The binder, an antibody Fv, covered a surface of loops and short helical stretches on a DUF1858 domain-containing protein from a Nitrospirota bacterium.

Target: MLKKMKKEDINPDTKISALLQEHPELMDFFLSLGLCGCEYGHDPSLGWPLWRAAKEKNLQVKELIEEIKKRLP

Starting design: VH: EVQLQQSGAEIVRSGASVKLSCAASGFPVRGAYIHWVKQRPEQGLEWIGWISSLLGQSAYAPKFQGKATMTADTSSNTAYLQLSRLTSEDTAVYFCNGVEYDEDDTQSDYWGQGTTLTVSS VL: DVLMTQTPLSLPVSLGDQASISCRSSQSLAGSKYGLPLEWYLQKPGQSPKLLIYKISERHSGVPDRFSGSGSGTDFTLKISRVEAEDLGVYYCFQVAHFPLTFGGGTKLEIK

The two are predicted to dock like this:
Amino acid sequence: MLKKMKKEDINPDTKISALLQEHPELMDFFLSLGLCGCEYGHDPSLGWPLWRAAKEKNLQVKELIEEIKKRLP
Amino acid sequence: EVQLQQSGAEIVRSGASVKLSCAASGFPVRGAYIHWVKQRPEQGLEWIGWISSLLGQSAYAPKFQGKATMTADTSSNTAYLQLSRLTSEDTAVYFCNGVEYDEDDTQSDYWGQGTTLTVSS
Amino acid sequence: DVLMTQTPLSLPVSLGDQASISCRSSQSLAGSKYGLPLEWYLQKPGQSPKLLIYKISERHSGVPDRFSGSGSGTDFTLKISRVEAEDLGVYYCFQVAHFPLTFGGGTKLEIK
């Protein structure tokens, strides 16, 4: 059984898939950003670290991490 | 070593249901998109749909909506395809296909060996 | 649904020949999210399909460099520069730009 990722462990190199494994409640947030490609089952963004997700969506990774943390207990 | 091991051949009566399995080893099923593909005898490949247990989502080609139900069990690392109200048109080989991506968008591609389904009248 | 039309349906060759397989889509695949619109698969007799090319032109791991993919829009090509016996089988293109995902009808590469 994998240990739960803590809020403070989230950093720019954290993968979206690792976040969703530990925090499935974040799924709607990533979908709202156009990530995780649910339409096709062929979306490489699950393998992306947060810095790449931020870059692709014209966001600052610091701001993206702040939004993620807001959605976690 | 990465492997997708599918369940054995099935002979099932028309009108019944069947559940086919696709057991993964060497990678977690929840980290992949699992696609299902149908191939009728001496015919081409037909995409059924995909499921991701990580995303809690699935999608079916319109032709298979209501016919196919995909599920996954992360504790047994196994994906399933259930086919209902079987007819002779469902006689085919069914493949599972696992797709993963790394951070450089490199695509991994894993295929099960296929399960032959024969629907008898 | 996007119709993927492959030509030829059957391609008899001698070993060492160059082979060229065409795939044409009924709709443009341009503008695909994340740039992954077209793949090529080989299915050898009695086997499952195997990925050869993804992202139109990227060879999958372990695929020899005699395989190359090209194209854009509606027209795509797979080329094999020197056919070997292990290359025989049925080739399928597969589009991932439009829902539902669709395969081409297949091209059988066989020894004449």
């Amino acid at each position: 059984m994998l240990k739960k990722m803590k809020k403070e462990d989230i950093n720019p190199d954290t993968k979206i898939s690792a976040l969703l494994q530990e925090h499935p409640e974040l799924m709607d947030f990533f979908l709202s950003l156009g990530l995780c490609g649910c339409e096709y089952g062929h979306d490489p963004s699950l393998g992306w670290p947060l810095w790449r997700a931020a870059k692709e969506k014209n966001l600052q990774v610091k701001e993206l991490i702040e939004e993620i943390k807001k959605r976690l207990p | 070593e990465v492997q997708l091991q599918q369940s054995g051949a099935e002979i099932v009566r028309s009108g019944a249901s069947v559940k086919l399995s696709c057991a993964a080893s060497g990678f977690p099923v929840r980290g992949a998109y699992i696609h299902w593909v149908k191939q009728r005898p001496e015919q081409g490949l037909e995409w059924i749909g995909w499921i991701s247990s990580l995303l809690g989502q699935s999608a079916y080609a319109p032709k298979f909506q209501g016919k196919a139900t995909m599920t996954a069990d992360t504790s047994s690392n196994t994906a399933y395809l259930q086919l209902s109200r079987l007819t002779s048109e469902d006689t085919a080989v069914y493949f599972c296909n696992g797709v993963e991506y790394d951070e450089d968008d490199t695509q991994s591609d894993y295929w099960g060996q296929g399960t032959t389904l024969t629907v008898s009248s | 649904d996007v119709l993927m039309t492959q030509t030829p349906l059957s391609l008899p060759v001698s070993l060492g020949d160059q082979a060229s397989i065409s795939c044409r889509s009924s709709q443009s695949l341009a503008g695909s999210k994340y740039g992954l619109p077209l793949e090529w698969y080989l299915q050898k007799p009695g086997q499952s399909p195997k990925l050869l090319i993804y992202k139109i032109s990227e060879r999958h791991s372990g695929v020899p460099d005699r395989f190359s993919g090209s194209g854009s829009g509606t027209d795509f090509t797979l080329k094999i520069s020197r056919v070997e016996a292990e290359d025989l089988g049925v080739y399928y293109c597969f589009q991932v730009a439009h829902f539902p995902l669709t395969f081409g009808g297949g091209t059988k590469l066989e020894i004449k």

Residues are numbered sequentially along each chain, not by an antibody scheme. The covered surface ran from a helical patch around target Gln21, across the Cys38–Asp43 loop, to Trp48 and Arg52. All structures and outcomes were computed, and none was checked by experiment.

## Trial 1: Position 107

The heavy-chain Q107M variant seemed, by prediction, to bind more strongly than the starting design. Glutamine and methionine both only grazed target His42 from CDR-H3, so the contacts did not explain the gain. This variant became the incumbent, the best design so far.

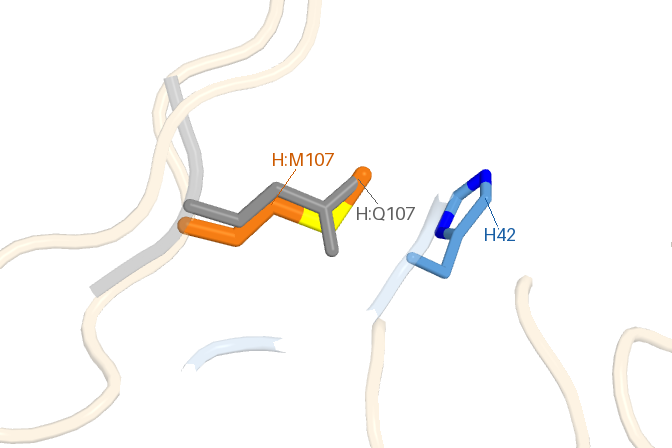
Heavy-chain Q107M beside target His42, with the old side chain gray, the new one orange and target residues blue. In every panel, a dashed line is a polar contact in that particular model; the text follows the consensus of the predictions, so the two can differ.

## Trial 2: Position 57

Heavy-chain Q57R rendered the modelled binder about as sticky as the incumbent. Both side chains brushed target Leu31 and Cys38 from CDR-H2, and the added charge found no evident partner. The incumbent stayed.

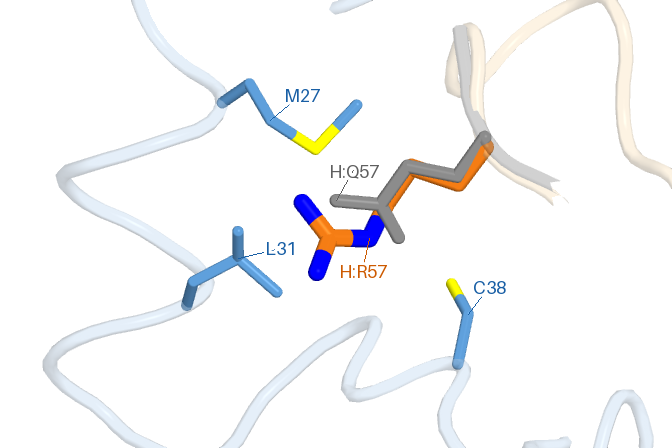
Heavy-chain Q57R with target Met27, Leu31 and Cys38.

## Trial 3: Positions 101, 33 and 34

With heavy-chain Y101I and light-chain K33N and Y34I, the binder was predicted to bind less avidly. Heavy-chain Tyr101 had hydrogen-bonded to target His42 and packed along His42–Pro44. Both light-chain residues had bonded to the target's Gly34 backbone, and the tyrosine had also rested on Asp43, Pro44 and Trp48. Isoleucine offers neither ring nor hydroxyl, but the discarded variant had no reliable pose to show which loss mattered.

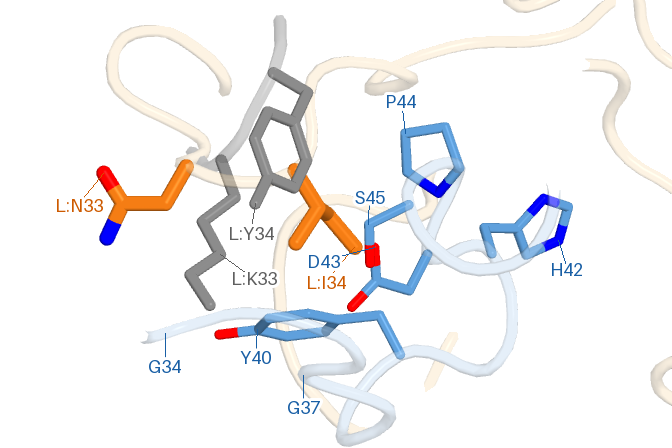
Light-chain Y34I and K33N with target Gly34, Gly37, Tyr40 and His42–Ser45.

## Trial 4: Positions 30, 53 and 32

The computed effect of heavy-chain R30A and S53A with light-chain S32D was roughly neutral. Alanine gave up the arginine's packing on target Gln21, while the other two positions stayed clear of the target. Light-chain Tyr34 also lost its bond to target Gly34, suggesting that neither contact was essential. Nothing was kept.

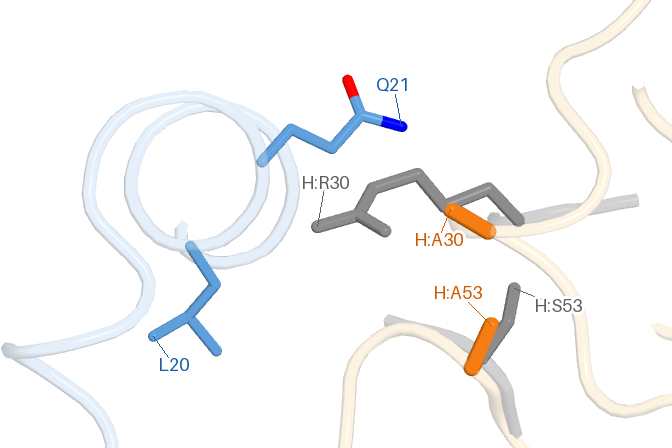
Heavy-chain R30A and S53A near target Leu20 and Gln21.

## Trial 5: Positions 54 and 94

Once heavy-chain L54V and light-chain F94Y were introduced, predicted binding was neither tighter nor weaker. The shorter valine held target Leu20 and Leu46 but no longer reached Ser17 or Gln21, so the nonpolar contacts may have sufficed. Light-chain position 94 lost a faint touch on target His42. The incumbent remained.

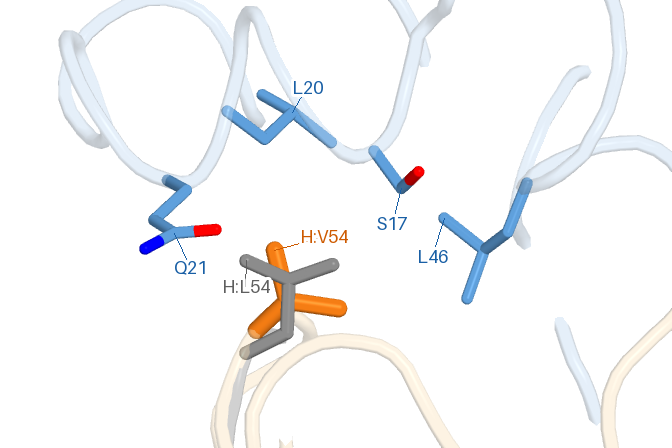
Heavy-chain L54V with target Ser17, Leu20, Gln21 and Leu46.

## Trial 6: Positions 33 and 96

What light-chain K33I and V96D produced was weaker predicted binding. The lysine had bonded to the target's Gly34 backbone, and the valine had packed against His42. Burying a carboxylate in place of valine could be costly, but no dependable pose emerged to test this. Both were dropped.

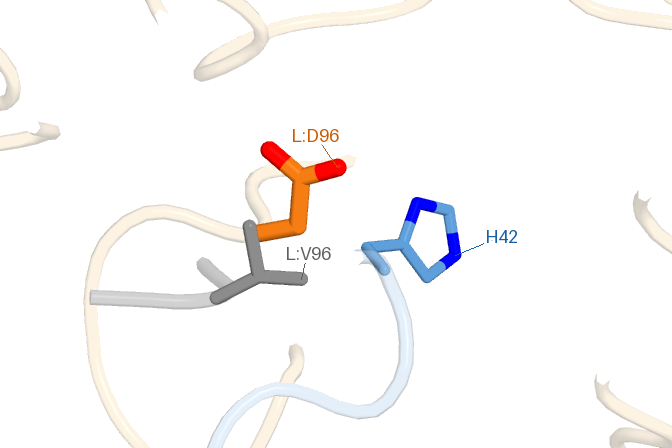
Light-chain V96D beside target His42.

## Trial 7: Positions 33, 101 and 36

The variant with heavy-chain Y33H and Y101M and light-chain L36V appeared in the model to bind far less strongly. Heavy-chain Tyr33 had lain against target Gly41, Asp43 and Leu46, heavy-chain Tyr101 had bonded to His42, and light-chain Leu36 had covered Pro44. Smaller replacements plausibly loosened this grip on the loop, although the rejected variant could not be placed with confidence.

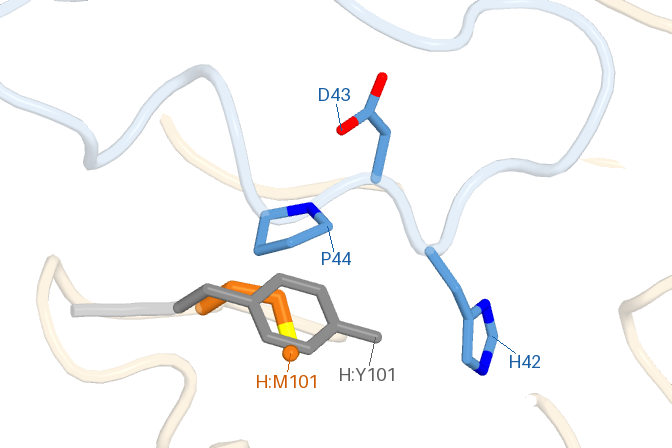
Heavy-chain Y101M with target His42, Asp43 and Pro44.

## Trial 8: Positions 31 and 57

Heavy-chain G31L and Q57R rendered the modelled binder stickier. In CDR-H1, leucine packed on target Gln21 where glycine had made no lasting contact, while the arginine again only skimmed target Leu31 and Cys38. Since Q57R alone had been neutral, the added leucine surface was the likelier cause. Both were carried forward.

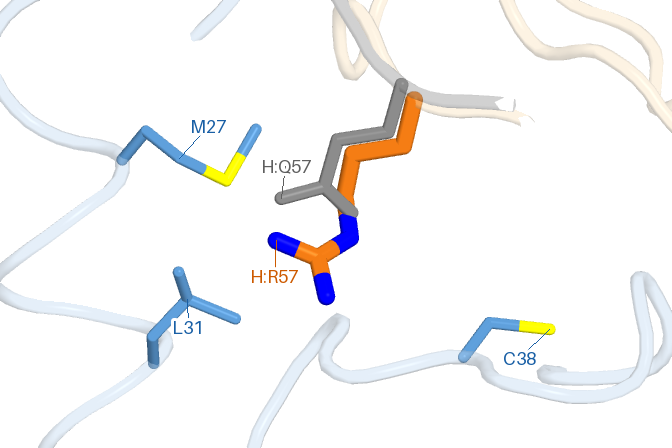
Heavy-chain Q57R near target Met27, Leu31 and Cys38.

## Trial 9: Positions 30 and 34

With heavy-chain R30H and light-chain Y34F, the binder was expected to bind much as before. Histidine packed on and hydrogen-bonded to target Gln21, which arginine had by then only grazed. Phenylalanine kept the tyrosine's contact with target Asp43 but lost Pro44 and Trp48. Gain and loss may have cancelled, and neither substitution was retained.

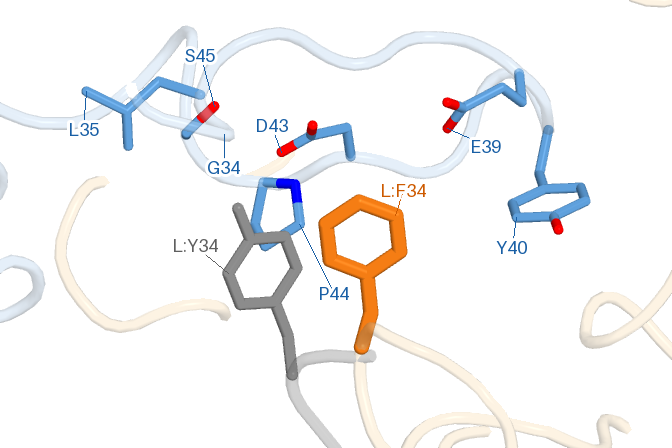
Light-chain Y34F with target Gly34, Leu35, Glu39, Tyr40 and Asp43–Ser45.

## Trial 10: Positions 33 and 36

The predicted effect of heavy-chain Y33N and light-chain L36G was negative. The tyrosine had spanned target Cys38, Gly41, Asp43 and Leu46, whereas asparagine reached only Gly41, bonding to its backbone. Glycine abandoned the leucine's contact with target Pro44. Heavy-chain His35 and Trp50 also lost backbone bonds, and light-chain Lys33 lost a salt bridge to target Asp43. The bulkier residues probably helped seat the whole loop, and they were kept.

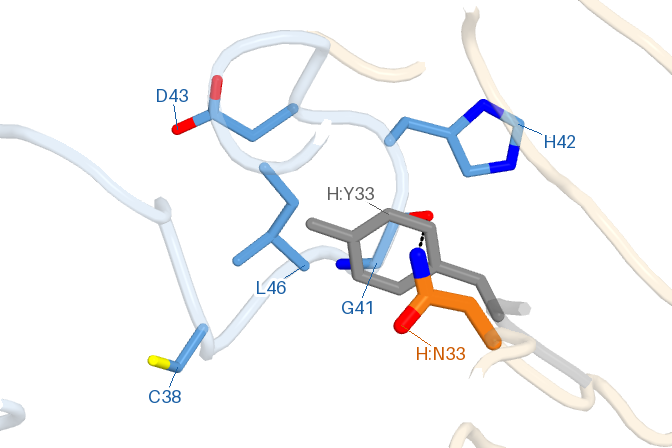
Heavy-chain Y33N with target Cys38, Gly41, His42, Asp43 and Leu46.

## Trial 11: Positions 28 and 30

Once heavy-chain P28E and R30I were introduced, the design became a tighter binder by prediction. Glutamate just reached target Gln21, which proline had not, and isoleucine turned the arginine's glancing contact there into packing. Fuller coverage of this glutamine may have helped, though the substitutions were not tested apart. Both entered the incumbent.

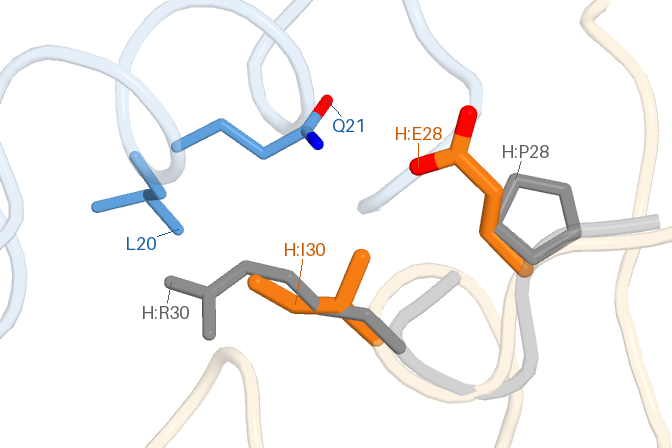
Heavy-chain R30I and P28E with target Leu20 and Gln21.

## Trial 12: Position 104

What heavy-chain D104T produced was essentially unaltered predicted binding. The aspartate had only brushed target Arg52, and threonine made no steady contact, so this negative charge apparently contributed little. The incumbent stood.

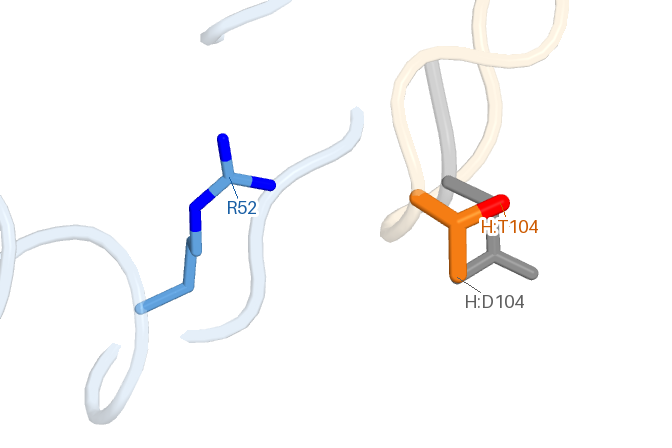
Heavy-chain D104T near target Arg52.

## Trial 13: Positions 52, 100 and 96

The variant with heavy-chain S52M and E100Q and light-chain V96I seemed, in the computation, to bind more strongly. Methionine newly grazed target Leu46, position 100 remained out of contact, and isoleucine packed on target His42 as valine had. Heavy-chain Met107 now packed on His42 too, and light-chain Tyr34 bonded to target Asp43 and Ser45, while packing contacts with Tyr40, Asp43 and Leu46 were lost elsewhere. No single substitution could be credited, and all three were kept.

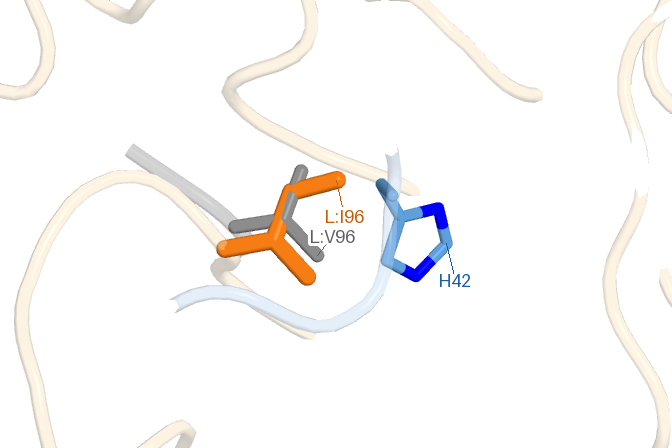
Light-chain V96I beside target His42.

## Trial 14: Position 52

Heavy-chain M52L rendered the modelled binder far less sticky. Leucine packed on target Leu46 more fully than methionine had, and heavy-chain Trp50 and Tyr101 gained contacts. However, heavy-chain Leu55 lost Leu46, heavy-chain Met107 lost His42, and light-chain Tyr34 lost its bond to Asp43. A branched side chain may have crowded a space that suited small serine or flexible methionine. Methionine stayed.

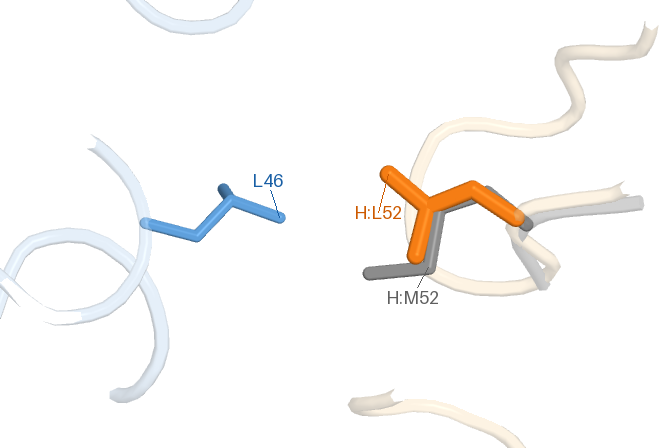
Heavy-chain M52L beside target Leu46.

## Trial 15: Positions 58, 108 and 32

With heavy-chain S58N and S108K and light-chain S32A, the binder was predicted to bind more avidly. None of these positions held a steady target contact before or after, so the contacts left the gain unexplained. All three were carried forward.

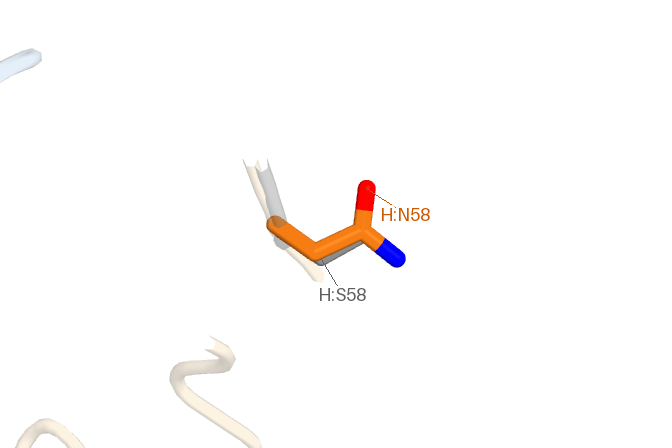
Heavy-chain S58N, with no target residue close enough to be drawn.

## Trial 16: Positions 50, 99 and 101

The computed effect of heavy-chain W50Y, V99G and Y101K was strongly negative. Tryptophan had bonded to the target's Glu39 backbone and packed on Glu39 and Gly41. Valine and tyrosine had both pressed on target His42, the tyrosine also bonding to it. Stripping these supports together probably unseated the loop, but the variant gave no trustworthy pose and was discarded.

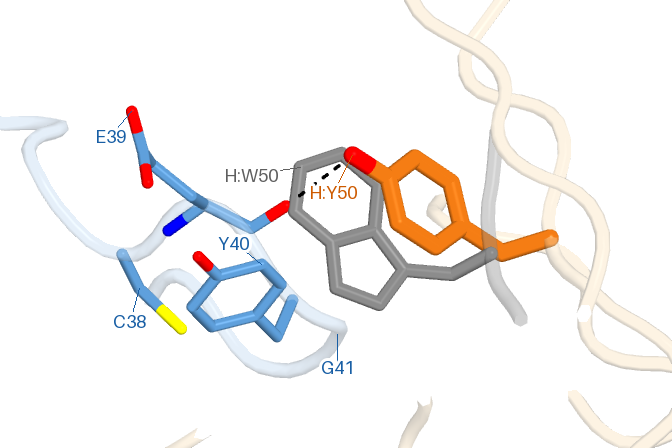
Heavy-chain W50Y with target Cys38, Glu39, Tyr40 and Gly41.

## What the target wants

The best design came from trial 15, with a confidently modelled interface and far better predicted binding than the start.

Final design: VH: EVQLQQSGAEIVRSGASVKLSCAASGFEVILAYIHWVKQRPEQGLEWIGWIMSLLGRNAYAPKFQGKATMTADTSSNTAYLQLSRLTSEDTAVYFCNGVQYDEDDTMKDYWGQGTTLTVSS VL: DVLMTQTPLSLPVSLGDQASISCRSSQSLAGAKYGLPLEWYLQKPGQSPKLLIYKISERHSGVPDRFSGSGSGTDFTLKISRVEAEDLGVYYCFQIAHFPLTFGGGTKLEIK

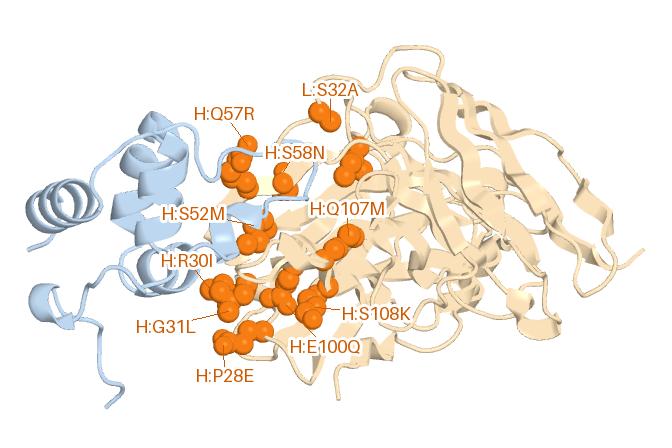
The final complex, with the target pale blue, the binder pale orange and side chains that differ from the start as orange spheres.

The predictions favored enclosing target His42, with hydrogen bonds from heavy-chain Tyr101 and light-chain Glu39 and nonpolar packing from heavy-chain Val99 and Met107 and light-chain Ile96. Large rings lined the rest of the loop: heavy-chain Tyr33, His35 and Trp50 around target Gly41, and light-chain Tyr34 along Asp43–Ser45, with light-chain Leu36 on Pro44.

On one flank, the models favored aliphatic residues at heavy-chain positions 54 and 55 against target Leu20, Met27 and Leu46, and coverage of Gln21, to which heavy-chain Glu28 finally hydrogen-bonded. On the other, they retained an acid, heavy-chain Asp105, bonded to target Trp48 and Arg52.

The predictions disfavored leucine at heavy-chain position 52. They also disfavored combinations that replaced heavy-chain Tyr33 or Tyr101, shortened light-chain Leu36 or put an acid at light-chain position 96, although none of those substitutions was tested alone.